# A nanobody against a TetR family C-terminal domain

The target was a TetR family transcriptional regulator C-terminal domain-containing protein from Actinomycetes, and the binder was a nanobody of 126 residues. All structures and binding changes described here came from computer prediction, not from laboratory measurement.

Target sequence: MANLADFDSRPGQVRDALSRQHRDWLALIESELRHAVDAGEIAELDTGLVAFQIDAVLAAANTALRLGDEDAVDKVRRVVDGFLAPPR

Starting nanobody: EVQLLESGGGLVQAGDSLRLSCAASGRTFLINVMGWFRQAPGKEREFVAAINLRSGSTYYADSVKGRFTISRDNAKNTVYLQMNSLKPEDTAIYYCAAGIRMGDDLIPDPNIYLYWGQGTQVTVSS

A model of the two together, with the target as the first chain:
Amino acid sequence: MANLADFDSRPGQVRDALSRQHRDWLALIESELRHAVDAGEIAELDTGLVAFQIDAVLAAANTALRLGDEDAVDKVRRVVDGFLAPPR
Amino acid sequence: EVQLLESGGGLVQAGDSLRLSCAASGRTFLINVMGWFRQAPGKEREFVAAINLRSGSTYYADSVKGRFTISRDNAKNTVYLQMNSLKPEDTAIYYCAAGIRMGDDLIPDPNIYLYWGQGTQVTVSS
């Protein structure tokens, strides 16, 4: 995975593109969470906070996987399932 | 939970074509890569092809480049594997897999794939 320092050949343009991609990714997660809540598939939750948590867990899993943790992506699934409890 | 429903396997002659389908259902918002692995008798499961569901970028094992094409239905979480110029060496159980993209270099790594189909047999007779 390339990091932001690798793309700093011109001020702002690469950072702006990566920022837009990240915002779009977070917005996608929030939208999917909202649809699931509205459909009664999961309990009401703070979609912005949970989207942030999911993104953070994915970043940690990427690092762990590259360092040899073969279970890293399954850990993401297990953590995310905990965020997405069904309504009572 | 994501479920993968495969179809399209069968028995064909060398040189024939076959098209596999895999539909993902359930909560799919975390899933952004889908693809195919295969396992021949006595061998380890190997990567065949995958597609990034967001960008449309495709990835192929060297052994199938030029013969197999992975694609997706724009309106659905469904991917297809068009297999042309089939060889006896392509005989295997083909597994659909769905996972979370962790970088292009990890696309062939089965450890990024959370969900797997039951497999569909492809047999290519000489």

Numbering runs sequentially along each chain, without an antibody numbering scheme. The starting design lay across a largely helical surface. In CDR1, R27, F29 and L30 covered target E32, V80 and L84, while R54 in CDR2 rested on target W25 and L28. CDR3 stretched from target L58 to R77, with D105 forming a salt bridge to target R66. Each variant was compared with the parent sequence, meaning the best design up to that point.

## 1. D105F and L114W

With D105F and L114W installed in CDR3, the nanobody was predicted to be an inferior binder. D105 had paired with target R66, and L114 had lain against target V73 and R77. The doubly aromatic variant could not be placed reliably, so contacts could not explain the result. Neither swap was kept.

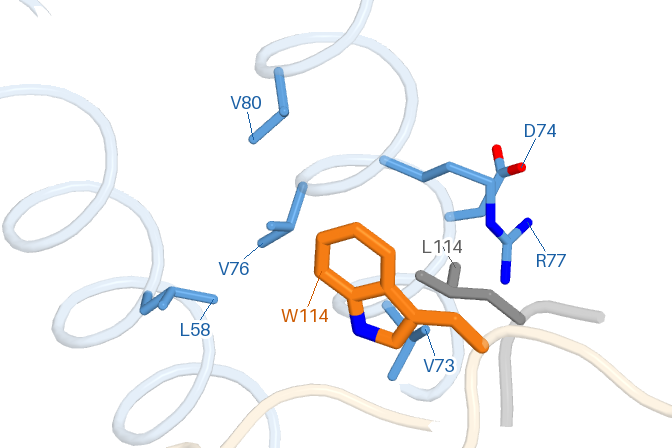
L114W near target V73, R77 and V80, with the old side chain gray, the new one orange and target residues blue. In every panel, a dashed line is a polar contact in that particular model; the text counts only contacts that most of the models share.

## 2. M102K and L114W

All told, the M102K and L114W variant was predicted to bind more strongly. M102 had touched target A61, N62, L65 and V73. In a shifted pose, K102 lay along target W25 and formed a salt bridge with D55, a good fit for a hydrocarbon stem with a charged tip. W114 extended leucine's coverage to target L58, V76 and V80, and binder R101 gained a hydrogen bond to target N62. The swaps shared the credit and both entered the parent sequence.

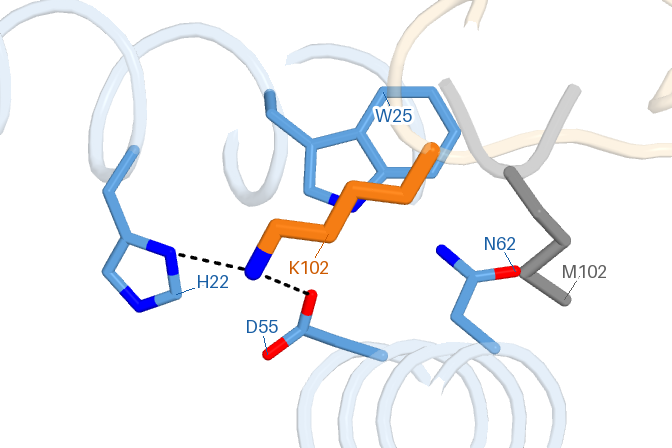
M102K with target H22, W25, D55 and N62, the old binder laid onto the new pose.

## 3. R101S and N111R

In terms of predicted binding, R101S and N111R made the nanobody inferior to the parent sequence. R111 turned a simple contact with target E70 into a salt bridge and reached L65. The short S101, however, only grazed target W25, and both its hydrogen bond and that of the K102 backbone to target N62 disappeared. Those losses may have outweighed the new charge pair.

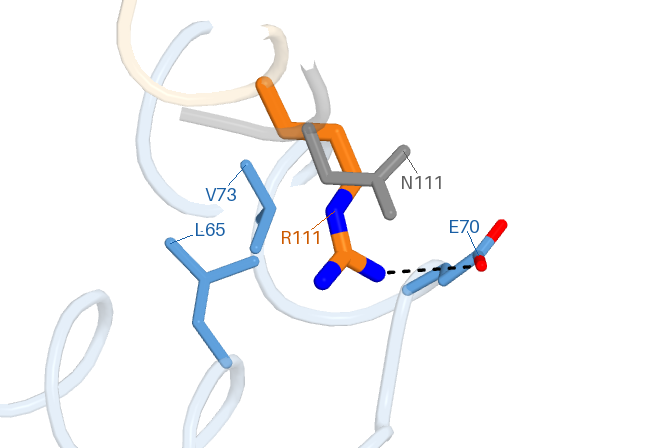
N111R beside target L65, E70 and V73.

## 4. R101N and D105Y

Due to R101N and D105Y, the modelled interaction was undermined. Y105 rested on target N62 in place of the salt bridge to R66. N101, though polar, seemed too short to take over arginine's hydrogen bond to target N62, and the K102 backbone bond again went with it.

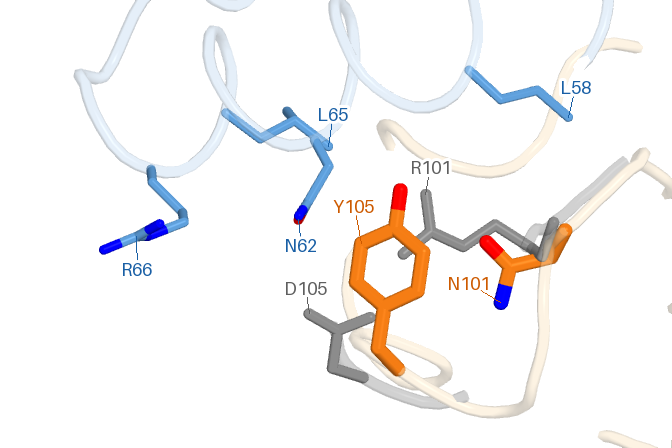
D105Y and R101N near target N62, L65 and R66.

## 5. R27Q and F29L

With R27Q and F29L installed in CDR1, the nanobody was expected to be an equivalent binder. Q27 retained arginine's hydrogen bond to the backbone of target L84 and added one to the backbone of E41. L29 met the same target residues as phenylalanine, E32, A36, I42 and L84, suggesting that a ring was unnecessary. The parent sequence stayed in place.

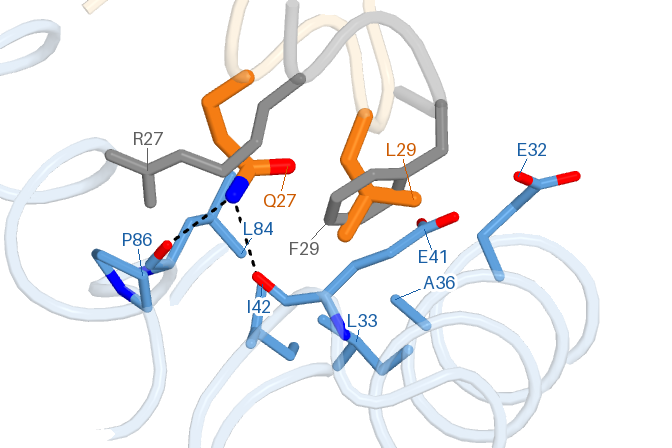
F29L and R27Q among target E32, A36, E41, I42 and L84.

## 6. L30R

All told, the L30R variant was predicted to bind far more weakly. Both side chains touched target E32, but arginine made no salt bridge there. Binder I100 lost target L58, and the K102 backbone lost target N62. The local contacts hardly explained so large a drop, although a bulky cation may have been awkward near the nonpolar target I29, I54 and L84.

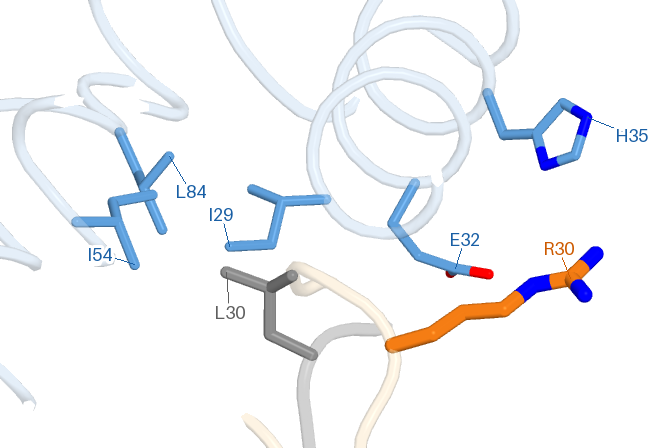
L30R near target I29, E32, I54 and L84.

## 7. R27W

For computed binding, R27W left the nanobody inferior to the parent sequence. The indole spread over target V80, D81 and L84 and hydrogen-bonded to D81. It gave up arginine's bond to the target L84 backbone, however, and K102 lost its backbone bond to target N62. Broader coverage apparently did not compensate.

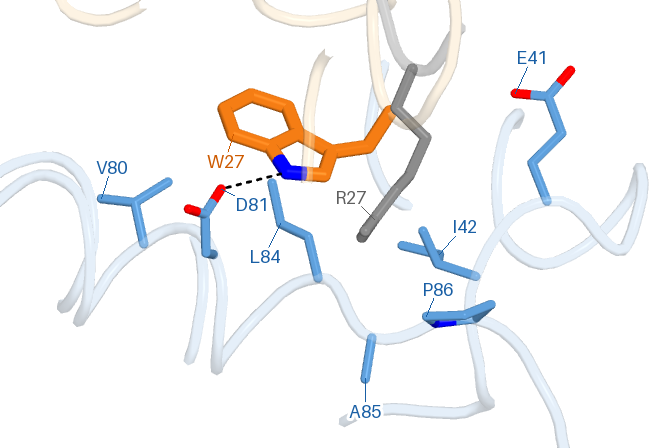
R27W beside target V80, D81 and L84.

## 8. R54Y and D105F

Due to R54Y and D105F, the predicted interaction was reinforced. In CDR2, Y54 kept arginine's contact with target L28 and added a hydrogen bond to E32, as suits a ring bearing a hydroxyl. F105 exchanged the salt bridge for packing against target N62 and R66, whose flat side-chain ends can lie against an aromatic face. Both swaps were carried forward, their separate contributions unknown.

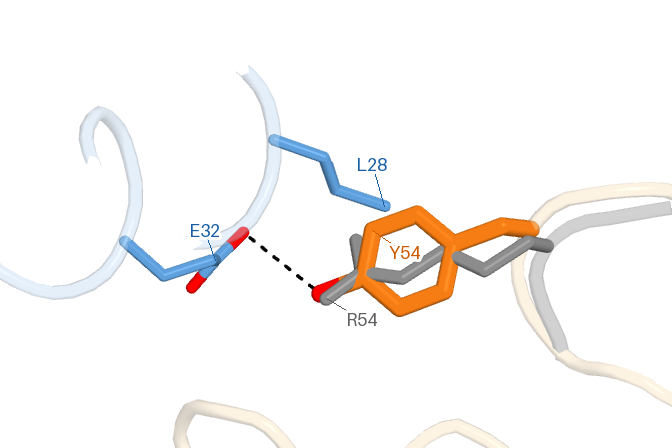
R54Y with target L28 and E32.

## 9. N32D and R101P

With N32D and R101P installed, the nanobody was predicted to be a far poorer binder. N32 in CDR1 had only brushed target W25, while R101 had hydrogen-bonded to target N62. No dependable pose emerged. Proline cannot donate that bond and restricts the backbone, but the added negative charge could also have contributed.

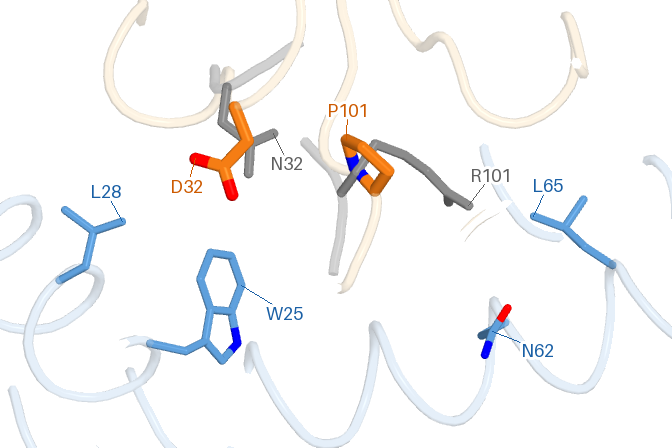
R101P and N32D near target W25, L28 and N62.

## 10. R27K

All told, the R27K variant was expected to bind much as before. In the current parent sequence, R27 formed a salt bridge with target D81 and leaned on L84. Lysine instead hydrogen-bonded to the target L84 backbone, which suggested that a long, flexible donor could use either partner. Arginine was retained.

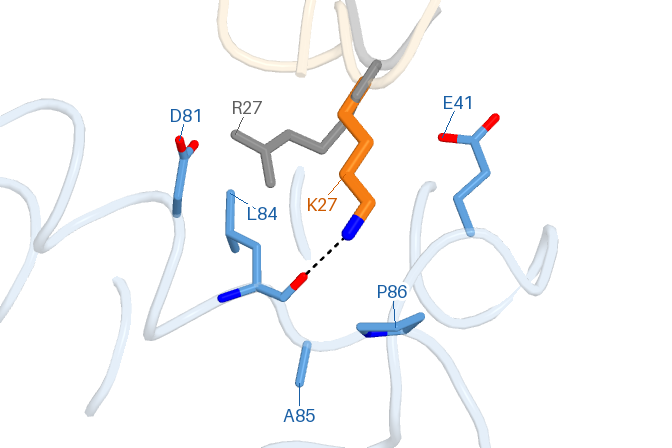
R27K near target D81 and L84.

## 11. Y54R and Y115N

In terms of modelled binding, Y54R and Y115N put the nanobody behind the parent sequence. The restored R54 still touched target L28 but lacked the hydrogen bond to E32. In CDR3, Y115 had rested on target R77, whereas N115 found no lasting partner. Either missing tyrosine could have accounted for the decline.

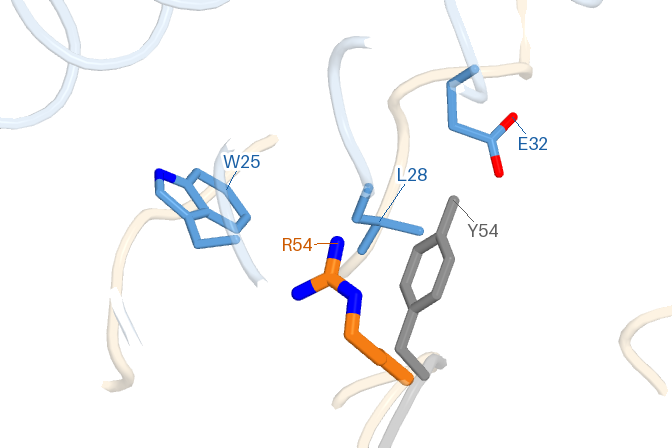
Y54R with target W25, L28 and E32.

## 12. R101S and F105D

Due to R101S and F105D, the computed interaction was weakened. D105 recovered its salt bridge to target R66 at the expense of the ring's packing. S101 again left target N62 without its bonds to residues 101 and 102, and binder F29 slipped off target A36 and I42. As in variant 3, a charge pair did not rescue a design carrying S101.

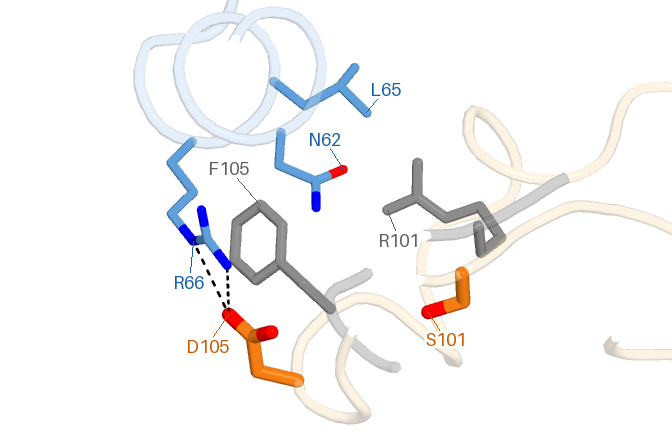
F105D and R101S near target N62, L65 and R66.

## 13. N32R and F105G

With N32R and F105G installed, the nanobody was predicted to be a greatly inferior binder. Glycine removed the ring that had covered target N62 and R66, and arginine added bulk where binder N32 had just skimmed target W25. The pose was too uncertain to show which mattered.

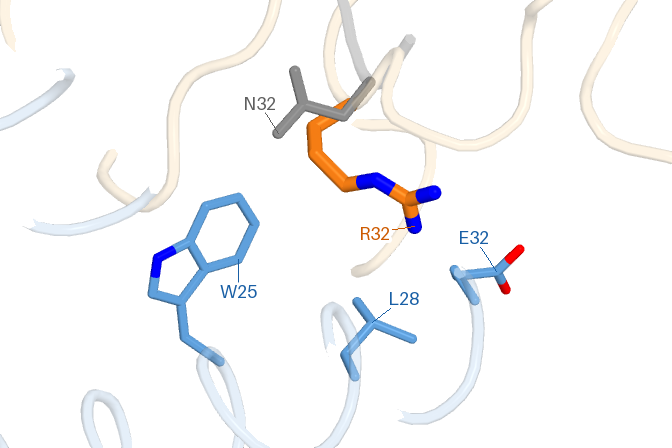
N32R near target W25, L28 and E32.

## 14. R27N and N111M

All told, the R27N and N111M variant was predicted to bind more weakly. M111 settled against target L65 and E70, where asparagine had only grazed V73. N27 lost the salt bridge to target D81 and scarcely reached E41 and L84. Unlike glutamine or lysine, it was perhaps too short to find a substitute hydrogen bond.

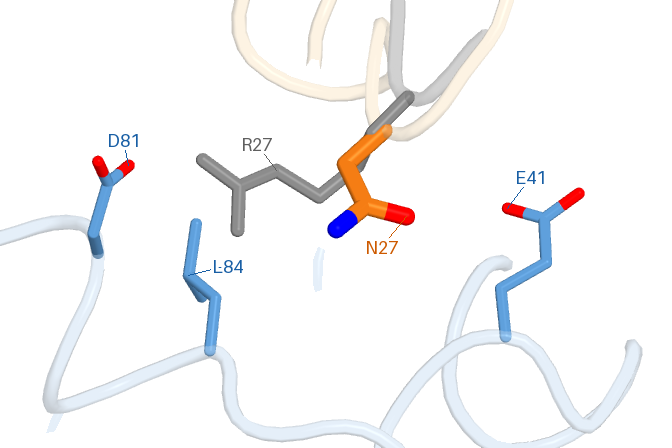
R27N with target E41, D81 and L84.

## 15. F29V

In terms of predicted binding, F29V made the nanobody superior to the parent sequence. Valine kept target E32, A36 and L84 but released I42. Binder R27 now packed against target I42 and D81, and binder L30 reached target I54. The smaller side chain probably let its CDR1 neighbours settle closer, and V29 joined the parent sequence.

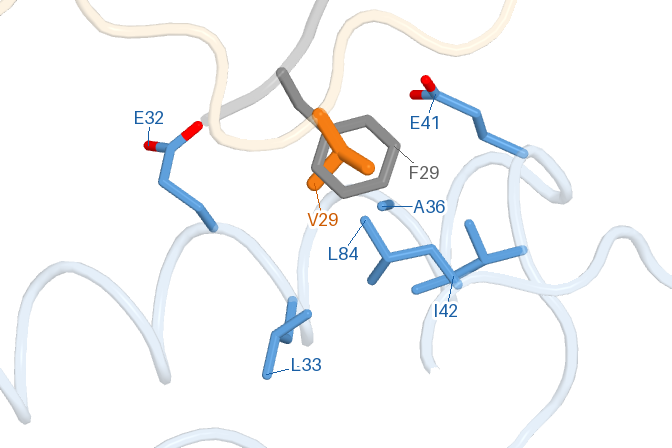
F29V among target E32, A36, I42 and L84.

## 16. P110E and I112V

After P110E and I112V in CDR3, the modelled interaction was essentially undisturbed. Neither proline nor glutamate at 110 engaged the target consistently, and V112, like isoleucine, only brushed target L65. Both positions seemed peripheral, and the swaps were not adopted.

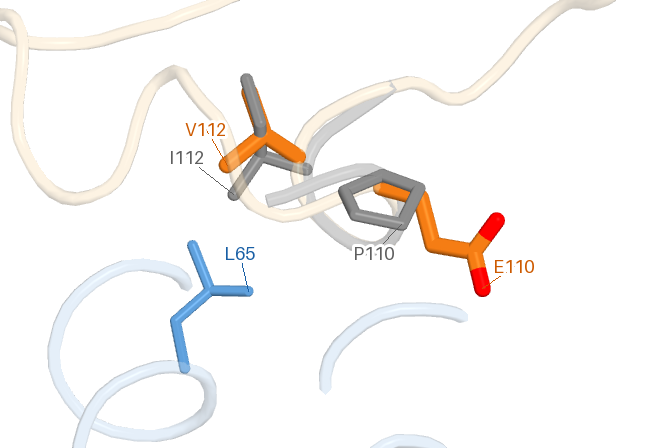
I112V and P110E, with target L65.

## 17. L30P and K102Q

With L30P and K102Q installed, the nanobody was expected to be a far weaker binder. L30 had fitted among target I29, E32, I54 and L84, whereas proline touched only I54 and V80. The neutral Q102 kept target W25 but lost the D55 salt bridge, the backbone bond to N62 and the packing on L58 and A59. Both ends of the interface had thinned, so neither swap could be singled out.

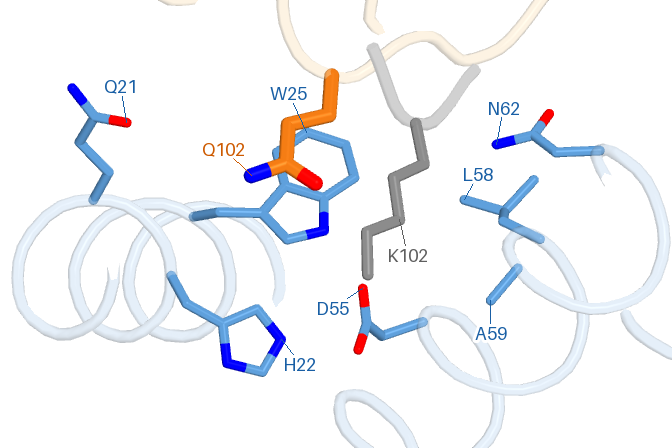
K102Q with target W25, D55, L58, A59 and N62.

## 18. L30I and Y54K

All told, the L30I and Y54K variant was predicted to bind much more weakly. Isoleucine, branched nearer the backbone than leucine, made only glancing contact with target L33, I54, V80 and L84. K54 formed a salt bridge with target E32 but abandoned L28, and binder R27 lost target D81. Shape appeared to matter more than simple hydrophobicity or charge pairing, though the swaps were not separated.

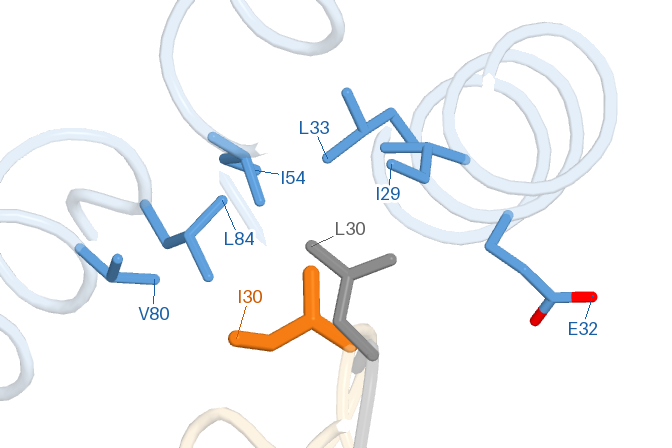
L30I among target I29, E32, I54 and L84.

## 19. I100T and R101L

For computed binding, I100T and R101L left the nanobody inferior to the parent sequence. T100 preserved isoleucine's contact with target L58. L101 could not hydrogen-bond to target N62 and merely skimmed W25, while binder Y54 lost its bond to target E32. The result matched every other variant that removed R101, although each had included a second swap.

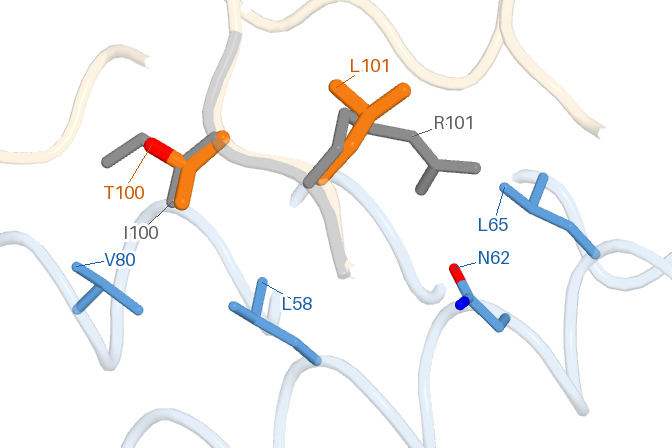
R101L and I100T near target L58, N62 and L65.

## What the predictions favored

The best design was variant 15, carrying F29V, R54Y, M102K, D105F and L114W. Its interface was modelled with confidence, and it was predicted to bind far better than the starting nanobody.

Final sequence: EVQLLESGGGLVQAGDSLRLSCAASGRTVLINVMGWFRQAPGKEREFVAAINLYSGSTYYADSVKGRFTISRDNAKNTVYLQMNSLKPEDTAIYYCAAGIRKGDFLIPDPNIYWYWGQGTQVTVSS

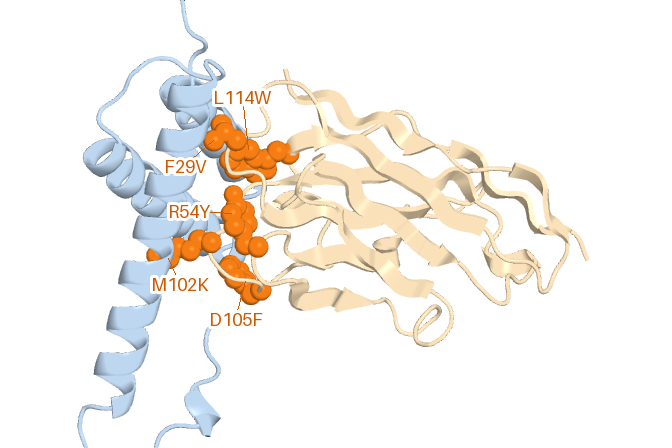
The final complex, with the target pale blue, the binder pale orange and side chains that differ from the start as orange spheres.

In CDR3, the predictions favored lysine at 102 to cross target W25 and pair with D55, and arginine at 101 to hydrogen-bond to target N62. The preferred design also placed phenylalanine at 105 against target N62 and R66, and tryptophan at 114 over target L58, V76, R77 and V80. In CDR2, tyrosine at 54 served both target L28 and E32. All these preferences came from paired swaps, and context mattered, since F105 and W114 had fared poorly together in the starting background.

In CDR1, the predictions favored a small hydrophobic residue at 29, leucine at 30 among target I29, I54 and L84, and a long hydrogen-bond donor at 27 near target D81 and L84. They weighed against tryptophan at 27, arginine at 30 and, less certainly, other replacements for L30, charges at binder position 32 and the removal of R101 or K102. A salt bridge obtained at the cost of close packing or the hydrogen bonds to target N62 was not a favorable trade in these models.